User: The target is translation initiation factor Eif4e from Zoopagomycota.

Target sequence: MCPISTQAIKSQPHPSQIADSSFSVKSSIPQGTSKGSPVKSGPEMITVFTDPINFNVKHPLNNSWTLWYDSRGKKTNQSSWSQCLREVVSFNTVEDFWGAYNNLTRVSNLAPGSNYHLFKENIKPMWEDAANSEGGKWVIQFSRKAGEEINHLWLHSILCCIGETFLYEDQISGVVVSVRKGFYRLALWTRTSDDRQICEAICSHLKVSLNLSSQQQLEFQTHADATHGGLFNKGRYVV

Starting minibinder: NELKEFIEELAESDKPKVRKRGKQKKEALKKGEMKESEVLMAMARDEDLYDEVYGTELYDKLEDLLKKFFDKNFN

Predicted complex (target, then binder):
């Protein structure tokens, strides 16, 4: 069951409201001249030293991203998972990301059964999406004894995605964090599953970015194999 | 043994996906093809199993088994 509307995410506003949080247009900075001045769009980075009138211009991300939430509590009421899954916010600037993130419930405070999904815009966080259907996911579990460390792991995973730091950044679909009674799960979703070199390179970058030990192993599951059951889904690759 | 009792309950489920998973894991343990720890990790990765048992006593038992496993074997 997906009681997202009853499992109060304190920051479950409509996506457009979050975009206005800490980076509203018309900054009150002393330059007070952002009115009417063209906000520079596109990939160009503007600093106070190069354009003091426009230094309030938001810094675009390479892609637009959508954060989704669902929570499947202990009780069911016949709703499908898709009815429990909610878009929380979409963003395409650094400032809008932080505005959204700073208002989200921390992963360590979510109830068991809860998940956050961060996916590129136009990719739904389900394997049936065309972008995901031939892909898979790198999966790692952490004991609940990790406590608040999961919040840092989640944030760094998000930053790797939105910052496009992976060598094969075009192969990243999204990242999911899941809260369970006895563990947390972090999963990085990829568009491809058949190219071992690409999948392993992505995982190696993730391990470095999260400061995981070289002895910590993640397992790659293709989405197709995952639907066939646990015994035959022991993991296509291990890094 | 608590894990083996849980696997028997899965194997006797009237939901085909749950029953298949239970029978497969029961057979793998009997033949020595998987250790108990490997079965537990496979279940932790199996989101479809979670979905199929959601809202039932099997979900609670799965959660408790995995909590004991992670508390004991991971930091």
């Amino acid at each position: 069951m997906c009681p997202i509307s009853t499992q109060a995410i304190k920051s479950q506003p409509h996506p457009s409201q979050i975009a206005d949080s800490s980076f509203s247009v018309k900054s009150s900075i002393p330059q007070g001249t952002s009115k009417g001045s063209p906000v520079k769009s596109g990939p160009e980075m503007i600093t106070v030293f190069t354009d003091p009138i426009n230094f309030n211009v938001k810094h675009p991300l390479n892609n637009s991203w959508t954060l989704w939430y669902d929570s499947r509590g202990k009780k069911t009421n016949q709703s499908s998972w898709s009815q429990c899954l909610r878009e929380v916010v979409s963003f395409n600037t650094v400032e809008d990301f932080w505005g959204a993130y700073n208002n989200l419930t921390r992963v360590s405070n979510l109830a068991p059964g809860s998940n956050y999904h961060l996916f590129k815009e136009n990719i739904k966080p389900m394997w049936e999406d065309a972008a995901n259907s031939e892909g898979g996911k790198w999966v790692i579990q952490f004991s609940r004894k990790a406590g608040e460390e999961i919040n840092h792991l989640w944030l760094h995973s998000i930053l790797c995605c939105i910052g496009e730091t992976f060598l094969y950044e075009d192969q990243i679909s999204g990242v999911v964090v899941s809260v369970r009674k006895g563990f947390y799960r972090l999963a990085l979703w990829t568009r491809t599953s058949d190219d071992r070199q690409i999948c392993e390179a992505i995982c190696s970058h993730l391990k470095v970015s999260l400061n995981l030990s070289s002895q910590q192993q993640l397992e790659f599951q293709t989405h197709a194999d995952a639907t066939h059951g646990g015994l035959f889904n022991k993991g296509r690759y291990v890094v | 043994n608590e894990l083996k009792e849980f696997i028997e309950e899965l194997a006797e489920s009237d939901k085909p996906k749950v029953r298949k998973r239970g029978k497969q894991k029961k057979e793998a343990l009997k033949k020595g093809e998987m250790k108990e720890s490997e079965v537990l990790m496979a279940m932790a990765r199996d989101e479809d199993l979670y979905d199929e048992v959601y809202g039932t006593e099997l979900y609670d038992k799965l959660e408790d088994l995995l909590k004991k496993f992670f508390d004991k074997n991971f930091n």

All structures and binding effects here are inferred by computation, not observed.

Should I expect A28→W with Y50→W to boost binding?

Model: No, a large decline is predicted. Binder A28, in helix 2, only grazes target L231, while Y50, in helix 4, rests against target R180 and F183. With both tryptophans, the model finds no reliable binding position. Their bulk may be hard to accommodate, but neither can be blamed alone.

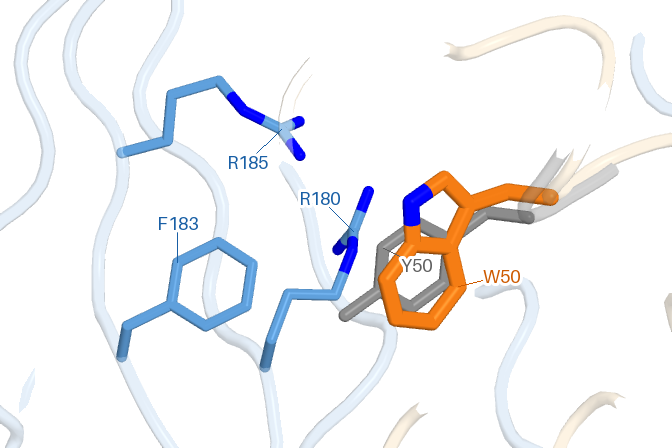
Y50→W near target R180, F183 and R185, with the old side chain gray, the new one orange and target residues blue. Only one of the repeated predictions is pictured each time, with dashes for its possible hydrogen bonds; the discussion ignores those that don't recur across predictions.

User: Give a verdict on L66→Y with F70→V: tighter, looser, or the same binding?

Model: Much looser, as modelled. Both original residues, in binder helix 5, lie against target F183, and F70 also meets target Q141. The variant has no convincing placement. Adding a polar hydroxyl at 66 and shrinking the side chain at 70 plausibly spoils this nonpolar fit.

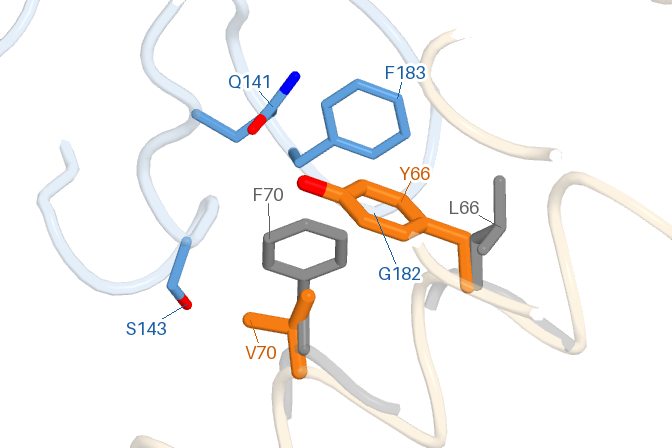
L66→Y and F70→V, laid onto the earlier design's pose, near target Q141, S143, G182 and F183.

User: Tell me plainly whether A44→Q with Y59→H helps or harms binding.

Model: It harms predicted binding severely. Binder A44, in helix 3, sits against target F183 and hydrogen-bonds through its backbone to target R185. Y59, in helix 5, only skims target R72 and G113. The variant docks unreliably, perhaps because glutamine needs more room than alanine, though the histidine could contribute.

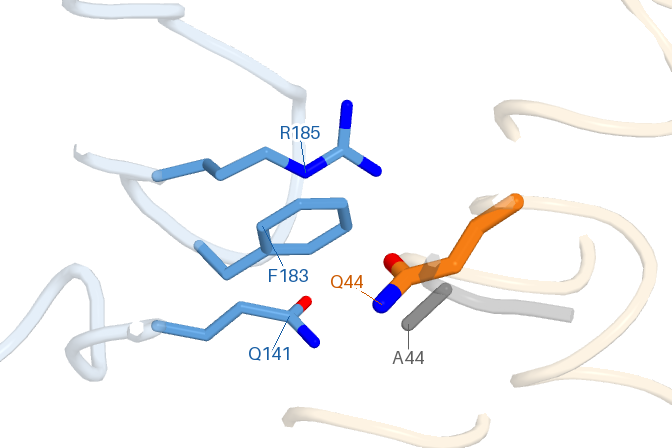
A44→Q near target Q141, F183 and R185.

User: Does E47→D with F70→E sacrifice binding strength?

Model: Yes, much of the predicted strength goes, and no clear binding arrangement remains. Binder E47, in helix 4, forms salt bridges with target R180 and R185. Aspartate keeps the charge but has less reach, while glutamate at 70 would put a charge beside target F183, where an aromatic ring lay. Either could be costly.

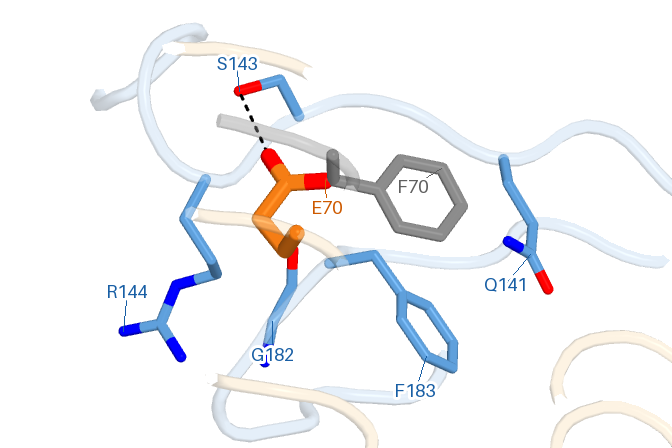
F70→E near target Q141, S143, G182 and F183.

User: Describe how the variant with A44→Y and R45→L binds compared with the current lead.

Model: It is expected to bind far more weakly than the lead, still the starting design, and cannot be placed with confidence. Binder R45, in helix 3, makes a salt bridge with target E219 and lies along target Q221 and K234. Leucine cannot supply that charge, and tyrosine at 44 may crowd target F183.

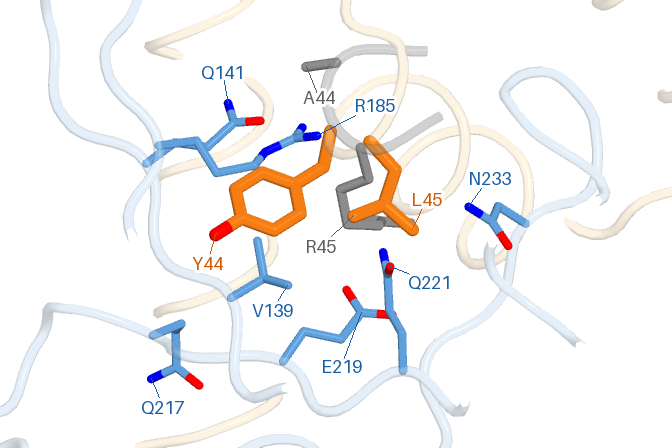
A44→Y and R45→L near target V139, Q141, R185 and E219.

User: Would K20→N with F74→L disrupt binding?

Model: Yes, predicted binding weakens. Binder K20, in helix 2, brushes target H228, whereas asparagine keeps no lasting contact. At 74, in helix 5, light contact with target S143 and K145 becomes light contact with Q141, F142 and S143. Binder M34 also trades target L231 for N233. These small shifts don't clearly explain the decline.

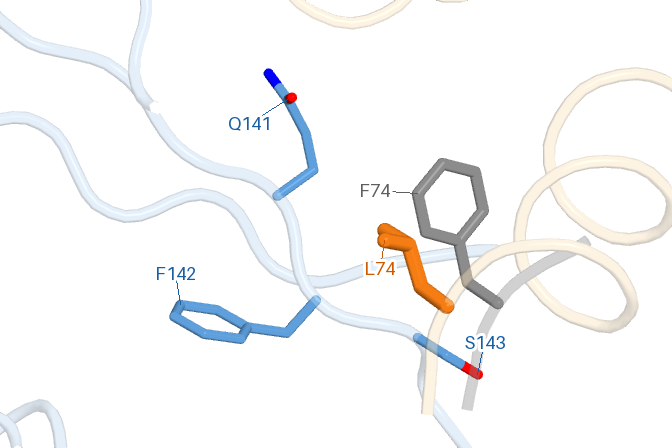
F74→L near target Q141, F142 and S143.

User: Should I expect E47→R with D64→F to boost binding?

Model: No, expect a steep decline, with no dependable modelled complex. Binder E47 pairs with target R180 and R185, and D64, in helix 5, pairs with target K181. The changes remove these attractions and point a positive charge at the arginines, which probably repel it.

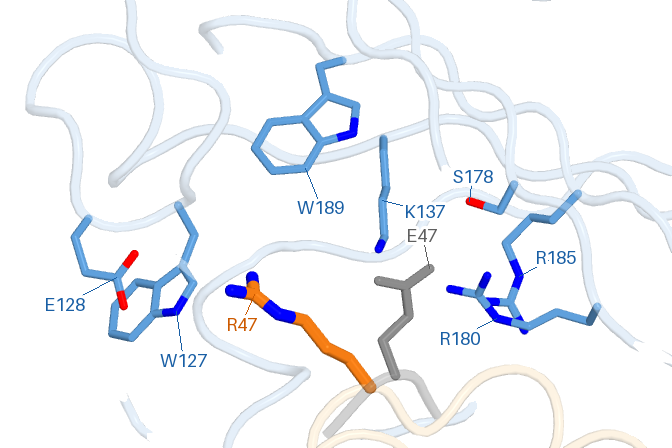
E47→R near target K137, S178, R180 and R185.

User: What is the verdict on Q24→N with E47→Q: tighter, looser, or the same?

Model: Tighter, by prediction, and this becomes the current lead. Binder Q47 hydrogen-bonds to target R180 and R185 in place of the salt bridges, suggesting that a polar group of glutamate's length can serve without the charge. In helix 2, Q24 rested on target L231, while N24 only brushes G230, L231 and N233. Binder K25 gains a hydrogen bond to target N233. The credit cannot be divided between the changes.

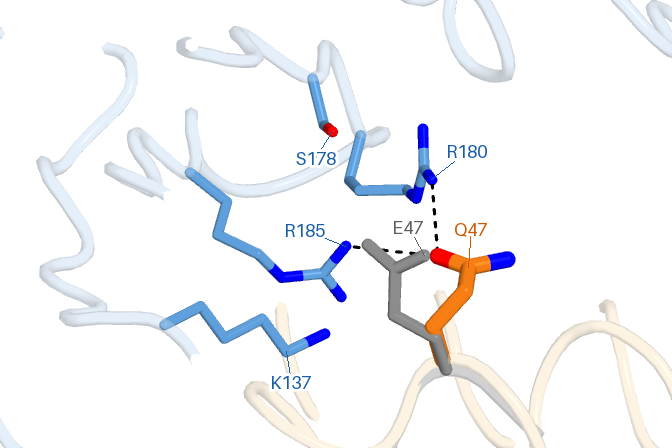
E47→Q near target K137, S178, R180 and R185.

User: Does F70→L help or harm binding?

Model: It harms it greatly in the prediction. Like phenylalanine, leucine meets target Q141 and F183, and it adds S143. However, binder A44 loses its packing against target Q141 and F183, despite new contacts elsewhere, such as binder E38 with target K234. This change comes alone, so it suggests that nonpolar character is not enough at 70 and that a broad ring helps seat the binder.

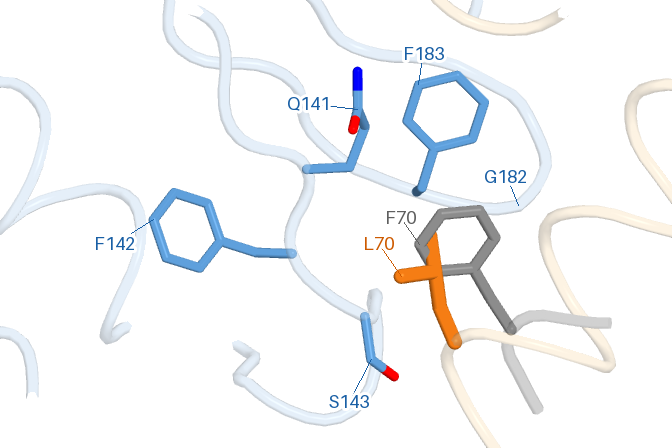
F70→L near target Q141, S143 and F183.

User: Does F70→W sacrifice binding strength?

Model: No, computed strength improves, and W70 joins the current lead. Tryptophan keeps the contacts with target Q141 and F183 and extends to G182. Binder Y50 leaves target F183, and Y54 loses hydrogen bonds to the target's backbone but gains packing on its C84. A larger flat ring seems to cover this patch better, consistent with the poor showing of leucine, valine and glutamate.

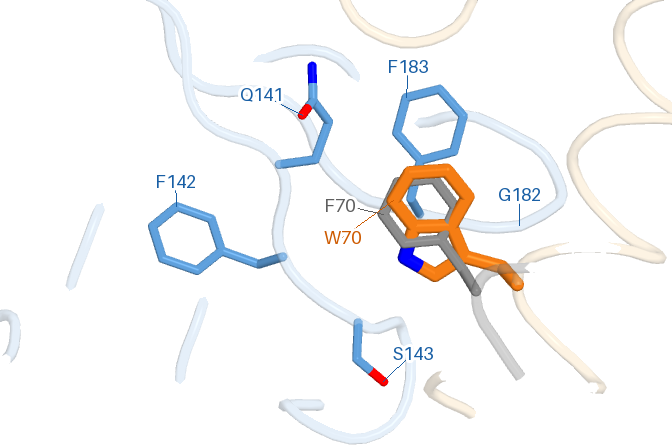
F70→W near target Q141, G182 and F183.

User: How does the variant with A44→G and R45→H bind compared with the current lead?

Model: Far more weakly, the prediction says, with no trustworthy placement. In the lead, A44 nestles against target Q141 and F183, and R45 lies on target V139 while pairing with E219. Glycine removes the methyl group and can loosen a helix. Histidine is shorter than arginine and mostly uncharged, so the salt bridge probably suffers too.

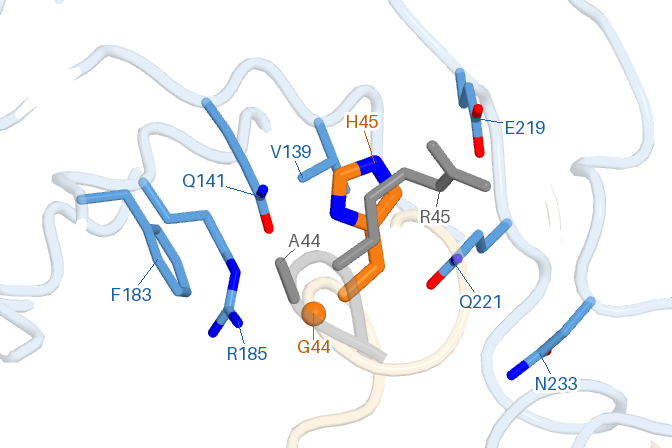
A44→G and R45→H near target V139, Q141, F183 and E219.

User: Would R45→E with Y50→A disrupt binding?

Model: Yes, severe disruption is predicted, and the binder finds no settled position. Glutamate at 45 would face the like charge of target E219, and alanine at 50 removes the ring lying against target R180. Either could account for the loss.

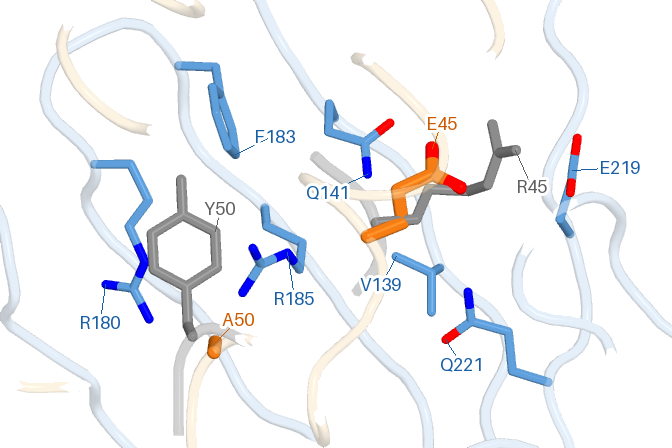
R45→E and Y50→A, laid onto the earlier design's pose, near target V139, R180 and E219.

User: Should I expect D48→P with F74→L to boost binding?

Model: No, a large drop is expected. Binder residue 48 touches target A226 both before and after, but proline may strain helix 4, and neighboring Q47 loses its packing on target R185. F74 hydrogen-bonds through its backbone to target S143 and K145, whereas L74 only grazes them. Both variants carrying L74 fare worse, though neither isolates it.

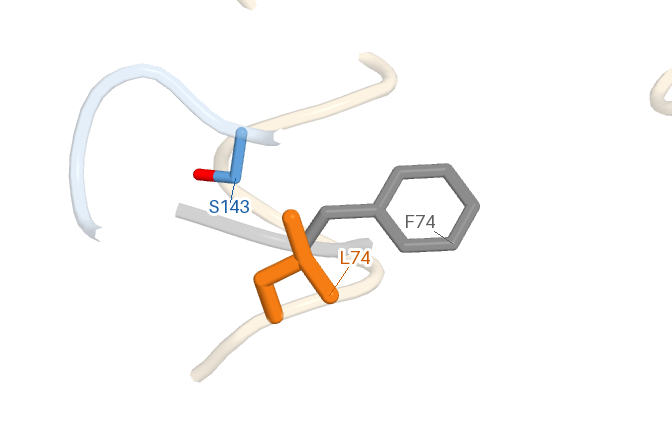
F74→L near target S143.

User: Give a verdict on K25→H with E63→D: tighter, looser, or the same?

Model: Tighter, as computed, so both enter the current lead. In helix 2, K25's hydrogen bond to target N233 gives way to H25 lying against target F232, possibly a favorable meeting of rings. In helix 5, D63 keeps E63's packing on target R180 and K181 and its hydrogen bond to the K181 backbone. Binder T56 gains a backbone hydrogen bond to target R72. Either change could be responsible.

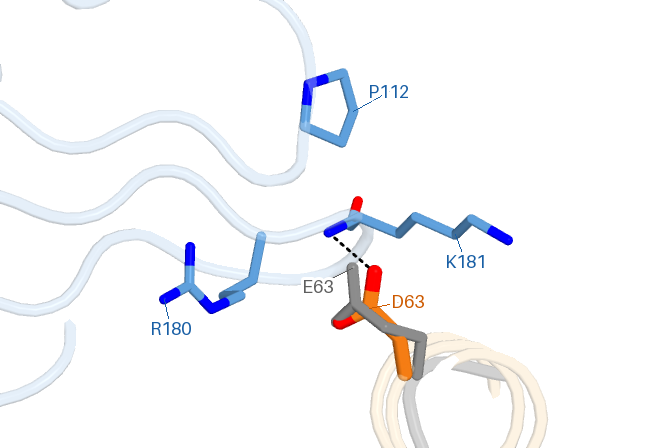
E63→D near target P112, R180 and K181.

User: Plainly, does E33→L with N75→H help or harm binding?

Model: It harms predicted binding. In a binder loop, E33 skims target N233, while L33 settles against target L231. But the binder's terminal N75 hydrogen-bonds to target S143 and the backbones of R144 and G182, whereas H75 only brushes target K145. Binder F74 also loses its bond to target S143. These losses probably outweigh the new packing.

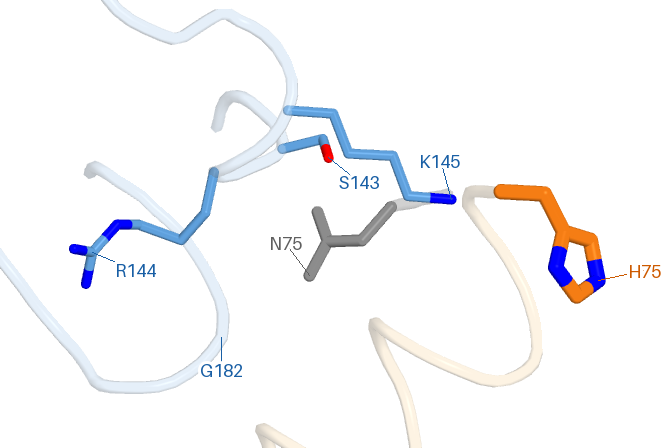
N75→H near target S143, R144, K145 and G182.

User: Which design is best overall, and what does this target want from a binder?

Model: The best carries Q24→N, K25→H, E47→Q, E63→D and F70→W. It is predicted to bind far better than the start, with a confidently modelled interface.

Final sequence: NELKEFIEELAESDKPKVRKRGKNHKEALKKGEMKESEVLMAMARDQDLYDEVYGTELYDKLDDLLKKFWDKNFN

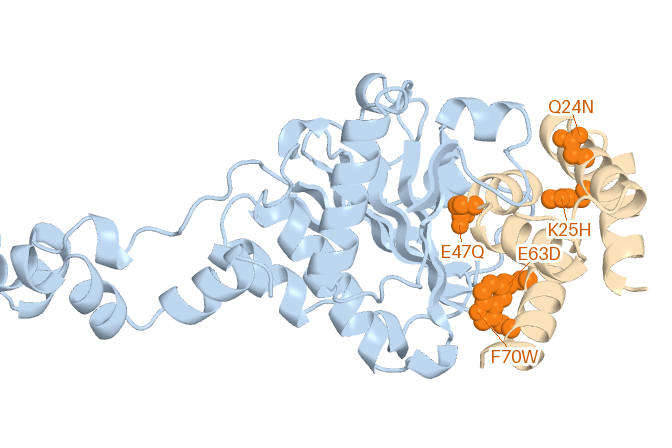
The final complex, with the target pale blue, the binder pale orange and side chains that differ from the start as orange spheres.

The predictions favor nonpolar cover around target Q141, G182 and F183. The firmest evidence is for a large aromatic at binder position 70, where tryptophan beats phenylalanine and leucine does far worse. Binder A44 and L66 complete that patch.

The other preferences rest on paired changes and modelled contacts, so they are less certain. On the binder, they favor arginine at 45 for target E219, glutamine at 47 for target R180 and R185, and tyrosine at 50 against R180. Acidic residues at 63 and 64 suit target K181, histidine at 25 suits target F232, and F74 and N75 hold the binder's end near target S143.

The predictions argue against a smaller or charged side chain at binder position 70, bulk or glycine at 44, losing the positive charge at 45 or adding one at 47, proline at 48, and giving up the hydrogen bonds at the binder's C-terminus.